Student: The target is a plasmid stabilization protein from Pseudomonadota.

Target sequence: MSHIKLSGRARGDIIQLYDFLAQFDLTVADNGNDAIIAGLEYLEAHPHSGAPVEDRPNVRKSIVAFGASGYLIFHKRYDKMDTNLIARIIHQKEWYDARTIGLAEEKIEEIQLN

Starting antibody Fv: VH: QVQLQESGPGLVKPSETLSLTCTVSGFSIDYGFAHWVRQAPGKGLEWLGVIWVEERINYNTPFTSRLTISVDTSKNQFSLKLSSVTAADTAVYYCARKGYGGRYHWGQGTLVTVSS VL: EIVLTQSPDFQSVTPKEKVTITCRASQSVGTVLHWYQQKPDQSPKLLIKHASTLLSGIPSRFSGSGSGTDFTLTINSLEAEDAATYYCQQFVNFLWTFGQGTKLEIK

Predicted structure:
């Protein structure tokens, strides 16, 4: 079985993304969480999926459609362990706004598998 | 493919602690919500609590003093402990977790009888 | 605590008839309400999420409606396999409450 392992930062990302929506609409927040879960399940079934990330050859990004924008799942594959480590889950607008001002790399941290 | 399986003692004495484990196979438990629900014989469903990714835990109010829910990601397991049990705690206990398409995967349930 | 009251508690129904089950919340839950089916000796199965969204694989004879405090589950042409107990469930603030259940039997 291919495994998903969340980094501590990615766990925080999921909670923060949910809480942001939940303050406005719990149905939208629940649907957003469902979309993230579906993206992670897709990655478990297709462990080599996703697009390369510029200047990060060991990192891939997977797109999760939701609403007008959706989310990006940043993940690193460890073939020997048959594991994808989830480094970050970021709203697409937040990611592309950060790239515009050159801060995107700071949102992806190198994470060790435990 | 995806399976949740409750396990633990089927018989617990009054005043003791009921301990159950939900073992998940077919996907990682690192994400999504995990719930515990029980059902007394011939009665309706009663929610006990939920645990999420960062050990964000919510308990049903009547159980807040007696109930502990936890996760062990290294074993792909969720756990429940209910202290100071009485005959009123006799029930089938289910674990449930969100999956693809907003579906919940449910265990088959395990009967716990509280009896002297 | 949000209390959900279902009606009726029990209904004996002829096949192919339309069945309506209601759920009333003690305070508004918006559309934050699910419907479950539970057959004897089986785990609950989610049928409808967010009051009206039918899950894939669930027969189209099932539908849900409502918002706020009043919700309805409808089975438009009852089949023998639909004999079960049905529960509404809300999840405001990560706290679940189930209705007391509605048992449907086939005549």
């Amino acid at each position: 079985m291919s495994h998903i392992k969340l980094s501590g930062r990615a766990r925080g990302d999921i909670i923060q993304l949910y809480d942001f929506l939940a303050q406005f609409d719990l149905t939208v927040a629940d649907n957003g969480n469902d979309a993230i879960i579906a993206g992670l399940e897709y990655l478990e079934a297709h462990p080599h999926s996703g697009a390369p990330v510029e200047d990060r050859p060991n990192v891939r990004k997977s797109i999760v459609a939701f609403g007008a924008s959706g989310y990006l799942i940043f993940h690193k594959r460890y073939d020997k362990m048959d594991t994808n480590l989830i480094a970050r889950i970021i709203h697409q607008k937040e990611w592309y706004d950060a790239r515009t001002i050159g801060l995107a790399e700071e949102k992806i941290e190198e994470i060790q598998l435990n | 493919q995806v399976q949740l399986q409750e396990s633990g003692p089927g018989l617990v004495k009054p005043s003791e602690t009921l301990s159950l484990t939900c073992t998940v196979s077919g996907f990682s438990i690192d994400y999504g919500f995990a719930h515990w629900v029980r059902q007394a014989p011939g009665k309706g469903l009663e929610w006990l609590g939920v645990i999420w990714v960062e050990e964000r835990i919510n308990y049903n109010t009547p159980f807040t003093s007696r109930l502990t829910i936890s996760v062990d990601t290294s074993k792909n397991q969720f756990s429940l402990k209910l202290s100071s049990v009485t005959a009123a705690d006799t029930a089938v206990y289910y674990c449930a977790r969100k999956g693809y398409g907003g579906r919940y995967h449910w265990g088959q349930g395990t009967l716990v009888t509280v009896s002297s | 605590e949000i209390v959900l009251t279902q009606s009726p508690d029990f209904q004996s129904v002829t096949p192919k008839e339309k069945v309506t089950i209601t759920c009333r919340a003690s305070q508004s839950v918006g559309t934050v309400l699910h419907w479950y089916q539970q057959k004897p000796d089986q785990s609950p199965k989610l049928l409808i999420k967010h009051a009206s969204t039918l899950l894939s694989g669930i027969p189209s004879r099932f539908s849900g409606s409502g918002s706020g405090t009043d919700f309805t589950l409808t089975i438009n042409s009852l089949e023998a396999e639909d004999a079960a107990t049905y529960y509404c469930q809300q999840f405001v603030n990560f706290l679940w409450t189930f209705g007391q259940g509605t048992k449907l039997e086939i005549k």

Tutor: All structures and binding effects here are computed, not measured.

Student: Numbering each chain sequentially, the first variant has heavy Y31W and K98N. Y31 lies against target I4, L6, I37, L40, E41 and E44, hydrogen-bonding to E44. K98 forms salt bridges with target D30 and D34 and touches I37. Does the variant bind more tightly or more loosely than the start?

Tutor: Far more loosely, by prediction. No reliable bound arrangement emerges, so there are no new contacts to read. Asparagine lacks lysine's charge and tryptophan lacks tyrosine's hydroxyl, so either change could contribute. The starting design remains the current lead.

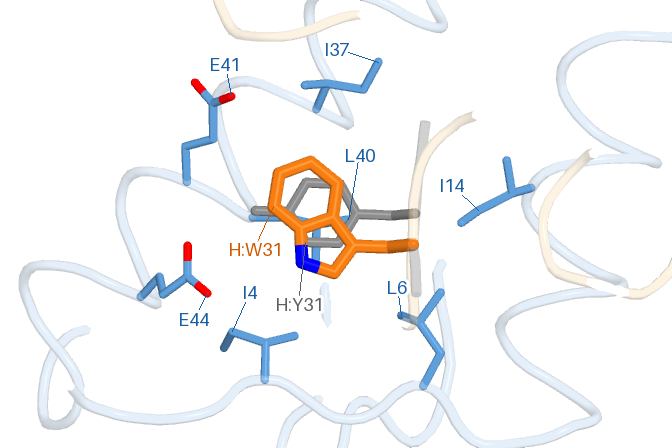
Heavy Y31W near target I4, L6, I37, L40, E41 and E44, with the old side chain gray, the new one orange and target residues blue. The close-ups each come from a single predicted structure, whose polar contacts are dashed; only those that persist from model to model count as bonds in the text.

Student: Heavy R56 forms a salt bridge with target D19. Light H50 touches target T27 and hydrogen-bonds to D30 and N31. Does heavy R56Y with light H50Y strengthen the hold?

Tutor: No, predicted binding stays roughly where it was, and the current lead stands. Y56 rests on target I15, while Y50 keeps only the contacts with target D30. The backbone of heavy G101 and G102 gains hydrogen bonds to target D34, which may help offset the losses.

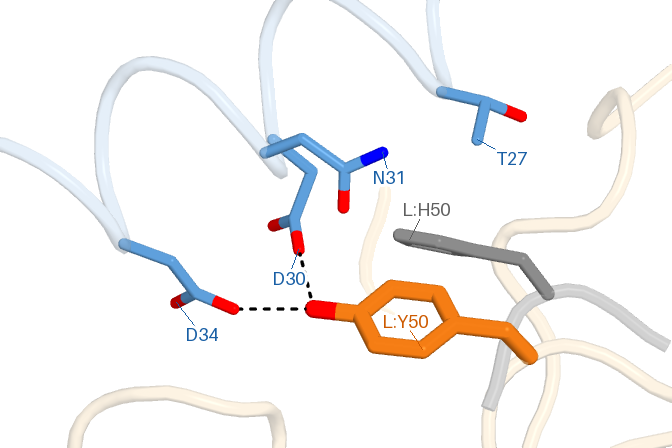
Light H50Y beside target T27, D30, N31 and D34.

Student: Heavy V53 only grazes target R11. Should I expect V53Q to leave binding intact, or change it?

Tutor: Expect it to stay intact. Glutamine lies more fully against R11, while heavy S28 loses a hydrogen bond to target E44. The extra contact seems to bring no net benefit, and the change is not kept.

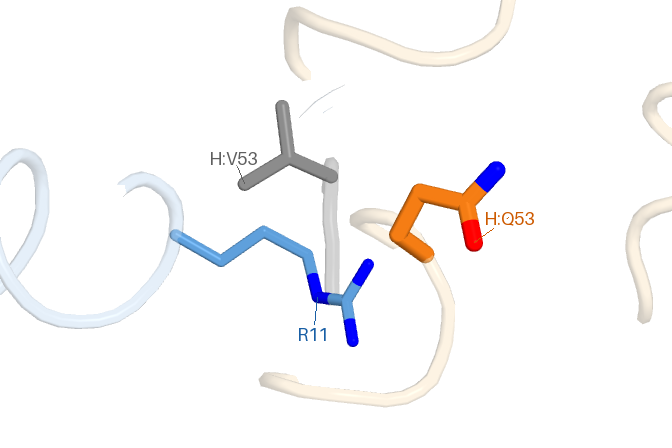
Heavy V53Q beside target R11, with the old binder laid onto the new pose.

Student: Light T31 hydrogen-bonds to target T27, and heavy R56 pairs with target D19. Heavy R56N with light T31A would impair recognition: true or false?

Tutor: False; modelled recognition stays steady, and neither is kept. A31 still touches T27 and hydrogen-bonds to it through the backbone. N56 makes no lasting contact, which suggests that the D19 salt bridge is dispensable.

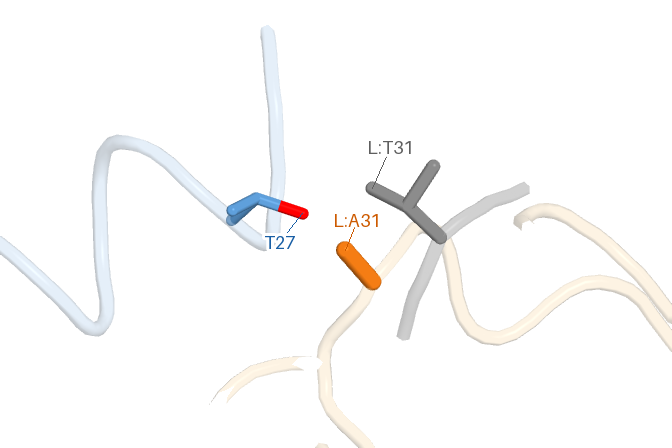
Light T31A beside target T27.

Student: Heavy S28 hydrogen-bonds to target E44 and the backbone of I4, and heavy E54 brushes target R11. Categorise S28L with E54R: affinity-enhancing, reducing or neutral.

Tutor: Neutral in the prediction, so the current lead stays. Leucine trades the hydrogen bonds for packing against target H3 and I4, and R54 puts a positive charge near the positive R11. New packing, including heavy V53 on target I14, may compensate.

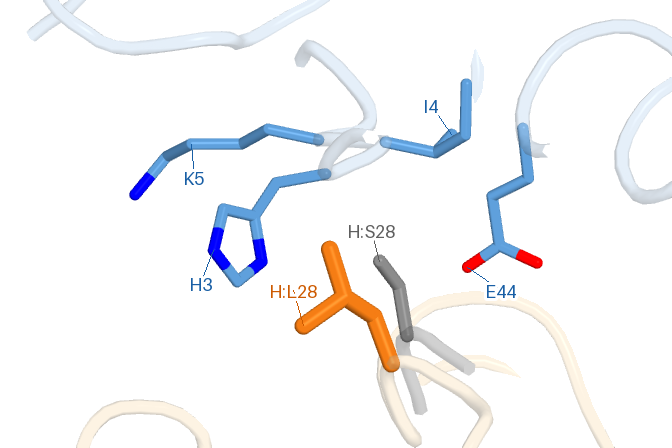
Heavy S28L near target H3, I4, K5 and E44.

Student: Heavy Y31 covers the hydrophobic patch around target L6 and L40, and heavy K98 pairs with target D30 and D34. Relative to the current lead, is Y31S with K98L a tighter or a looser binder?

Tutor: A much looser one, as computed, with no trustworthy pose. Serine is probably too small to cover the patch, and leucine cannot form salt bridges, but this variant cannot separate the two costs. Both are dropped.

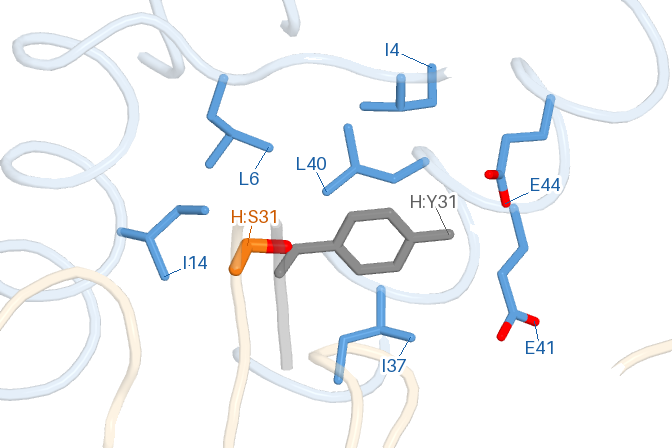
Heavy Y31S laid onto the earlier design's pose, near target I4, L6, I37, L40, E41 and E44.

Student: Heavy F27 skims target M1 and E44, and heavy R56 has its bridge to target D19. Does F27V with R56H strengthen the hold?

Tutor: No, predicted binding hardly moves, and neither is carried forward. V27 only skims target E41 and E44, and H56 settles against target I15. Position 27 looks peripheral, and again the bridge seems unnecessary.

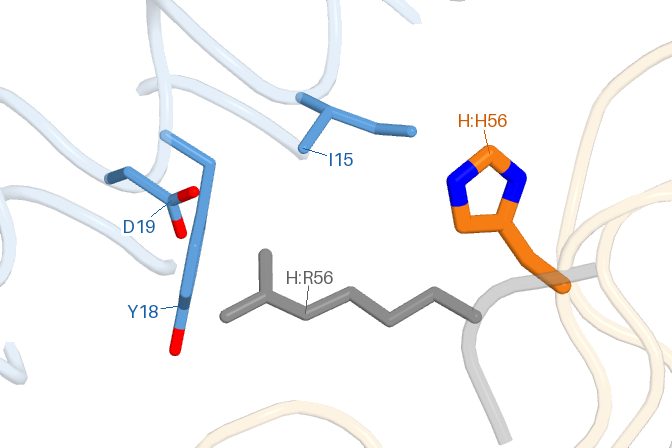
Heavy R56H near target I15, Y18 and D19.

Student: Light F91 rests on target D30, while heavy Y31 spans its patch and hydrogen-bonds to target E44. Does heavy Y31W with light F91Y improve the grip?

Tutor: No, modelled binding gets weaker, so both are dropped. Y91 still rests on target D30. W31 touches target L6, I37, L40 and E41 but loses I4 and E44. That makes tryptophan the likelier cause, though it is not isolated. The much larger fall when Y31W comes with K98N suggests that the heavy-chain lysine matters too.

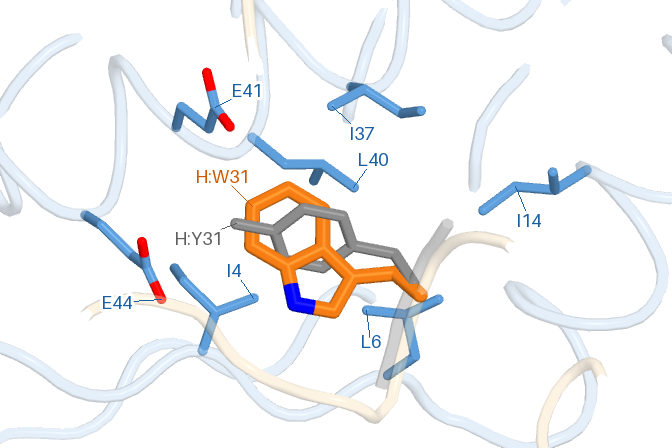
Heavy Y31W among target I4, L6, I37, L40, E41 and E44.

Student: Heavy F33 sits against target N33. Should F33Y leave binding intact, or change it?

Tutor: It is predicted to leave it intact. Tyrosine makes only a glancing contact with N33, and heavy K98 loses its packing on target I37. Those contacts appear to count for little, and the current lead keeps phenylalanine.

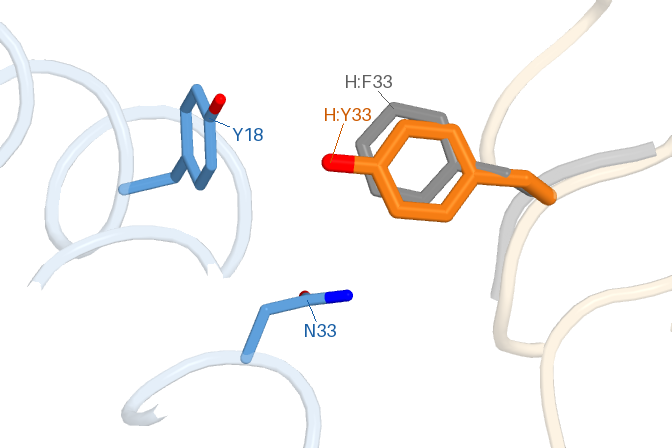
Heavy F33Y near target Y18 and N33.

Student: Heavy Y100, in CDR-H3, touches target A38 and has a backbone hydrogen bond to E41. Y100S would impair recognition: true or false?

Tutor: False; recognition is predicted to improve. Serine keeps both contacts, adds packing against target I37 and gives E41 a side-chain hydrogen bond. A small residue probably fits closer to this helix, with its hydroxyl within reach of the glutamate. Y100S joins the current lead.

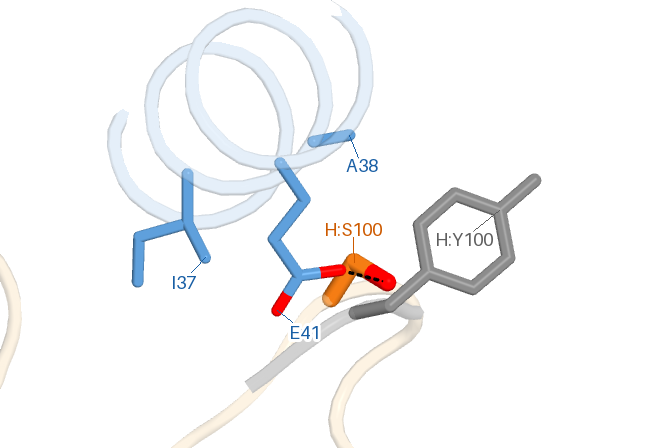
Heavy Y100S beside target I37, A38 and E41.

Student: Heavy D30 forms a salt bridge with target R11. Categorise heavy D30N: affinity-enhancing, reducing or neutral.

Tutor: Neutral, as computed, and it is not kept. Asparagine gives up the bridge and hydrogen-bonds to the backbone of target I4, while heavy S28 loses its own bond there. It looks like an even exchange.

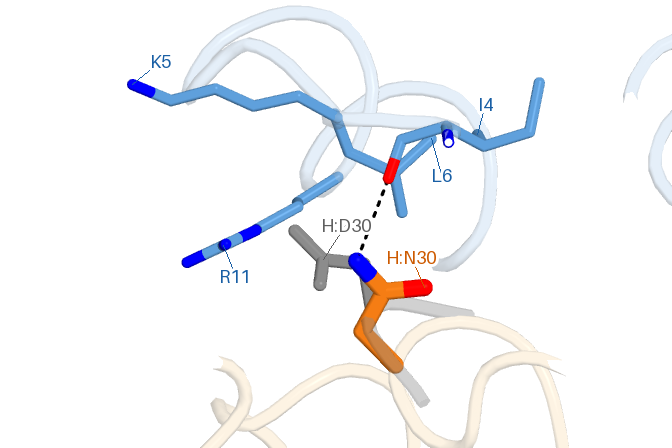
Heavy D30N near target I4, K5, L6 and R11.

Student: Heavy G99 lightly touches target D34, I37 and E41. Heavy S100 nestles against target I37 and A38 and hydrogen-bonds to E41. Is G99N with S100T tighter or looser than the current lead?

Tutor: Looser, by prediction, so both are dropped. Threonine keeps the hydrogen bonds to E41 but loses I37 and A38, and N99 merely brushes E41. Added bulk at either position may hold the loop off the helix, or the loop may need glycine's flexibility.

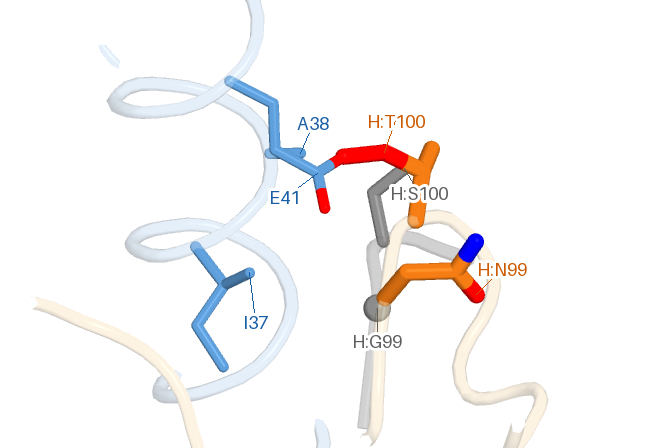
Heavy S100T and G99N beside target I37, A38 and E41.

Student: Starting from that same serine, on target I37, A38 and E41, does heavy S100I alone bind more tightly or more loosely?

Tutor: More loosely in the prediction, and serine stays. Isoleucine touches only E41 and makes no hydrogen bond to it. A branched, nonpolar side chain seems to sacrifice both the close fit and the polar pairing.

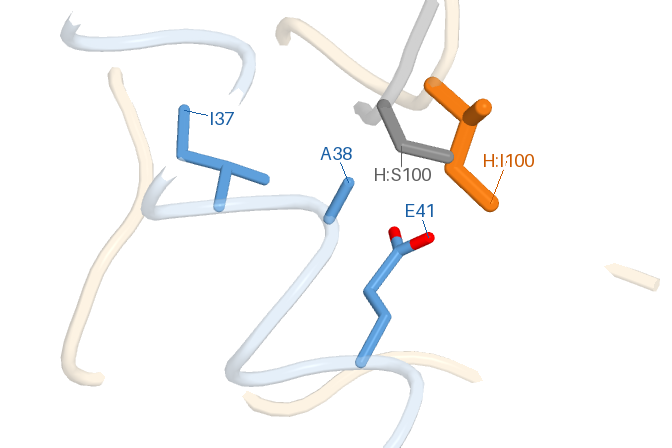
Heavy S100I beside target I37, A38 and E41.

Student: Heavy K98 bridges target D30 and D34, and light V92 leans on target L26. Does heavy K98R with light V92L strengthen the hold?

Tutor: No, computed binding stays about level, and neither is kept. Arginine preserves both bridges and leucine still meets L26, so retaining the chemistry appears sufficient. Elsewhere, heavy G101 gains a backbone hydrogen bond to target D34, and heavy D30 loses its bridge to target R11.

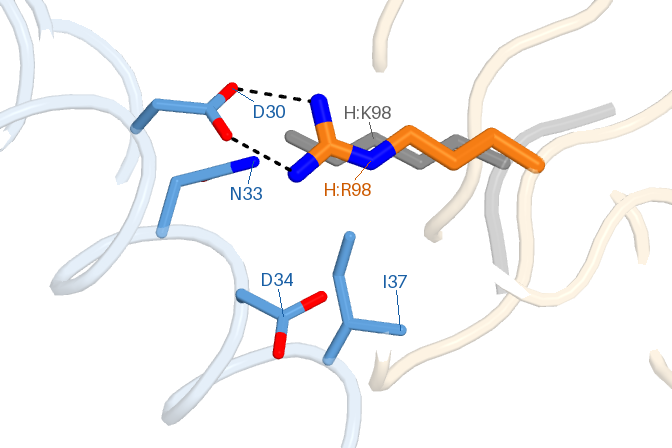
Heavy K98R near target D30, N33, D34 and I37.

Student: Heavy Y31 lies on target I4, L6, I37, L40 and E41 and hydrogen-bonds to E44. Should I expect Y31D to leave binding intact, or change it?

Tutor: Expect a large change for the worse, with no dependable pose. This single change shows how much the prediction rests on Y31, which stays. Aspartate presumably leaves the hydrophobic patch uncovered while bringing a negative charge near target E41 and E44.

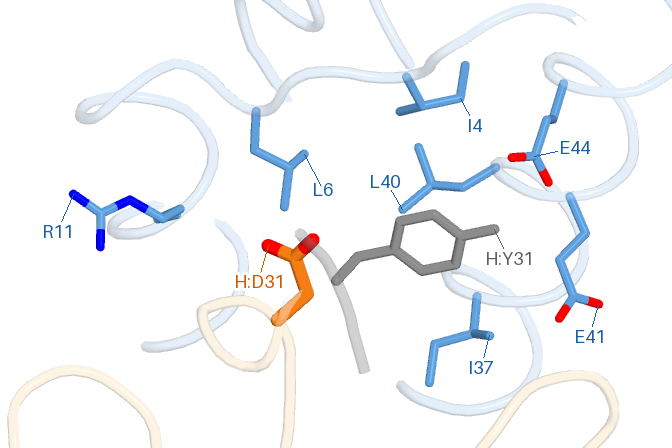
Heavy Y31D near target I4, L6, I37, L40, E41 and E44.

Student: Heavy G32 has no lasting target contact, and heavy R56 pairs with target D19. G32A with R56K would impair recognition: true or false?

Tutor: False; predicted recognition improves, and both join the current lead. A32 makes no steady contact either, and K56 loses the bridge and just grazes target I15, so their own contacts do not explain the gain. Elsewhere, heavy E55 replaces heavy D30 as the partner of target R11, light N93 gains a backbone hydrogen bond to target Y18, and light F94 meets target N33. The loops may have settled differently, but neither change can be credited alone.

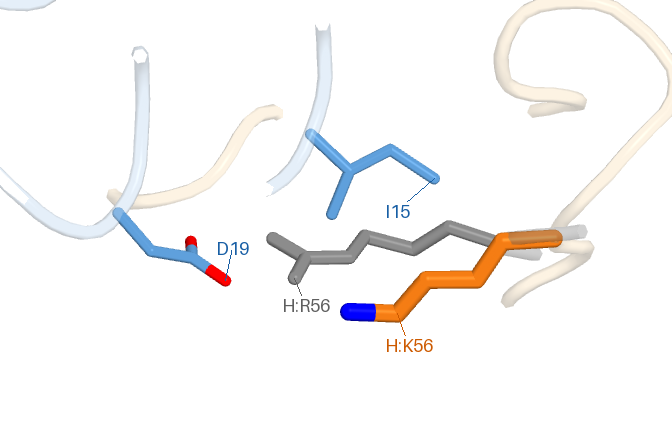
Heavy R56K near target I15 and D19.

Student: Which design comes out best overall?

Tutor: The one carrying heavy G32A, R56K and Y100S. It is predicted to bind far better than the start, with a confidently modelled interface.

Final design: VH: QVQLQESGPGLVKPSETLSLTCTVSGFSIDYAFAHWVRQAPGKGLEWLGVIWVEEKINYNTPFTSRLTISVDTSKNQFSLKLSSVTAADTAVYYCARKGSGGRYHWGQGTLVTVSS VL: EIVLTQSPDFQSVTPKEKVTITCRASQSVGTVLHWYQQKPDQSPKLLIKHASTLLSGIPSRFSGSGSGTDFTLTINSLEAEDAATYYCQQFVNFLWTFGQGTKLEIK

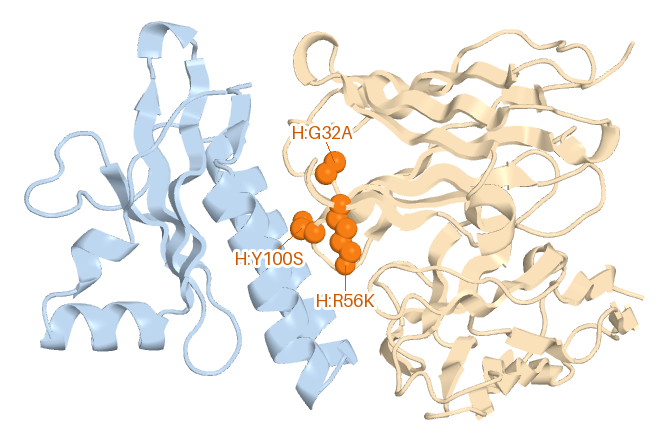
The whole final complex, with the target pale blue, the binder pale orange and the side chains that differ from the start as orange spheres.

Student: What does this target want from a binder?

Tutor: The predictions favor three main features on the heavy chain. Tyrosine at 31 covers the patch around target I4, L6 and L40 and hydrogen-bonds to E44. A positive side chain at 98, lysine or arginine, pairs with target D30 and D34, although that evidence comes only from paired changes. Small, polar serine at 100 fits against target I37 and A38 and hydrogen-bonds to E41. Alanine at heavy 32 and lysine at heavy 56 are favored as a pair.

The light chain adds contacts around target Y18, L26, T27 and D30, and tolerates the changes seen at its positions 31, 50 and 92. The salt bridges from heavy R56 to target D19 and from heavy D30 to target R11 appear optional. The predictions argue against replacing heavy Y31, especially with an acid, against removing the charge at heavy 98, and against crowding heavy 99 and 100 with larger side chains.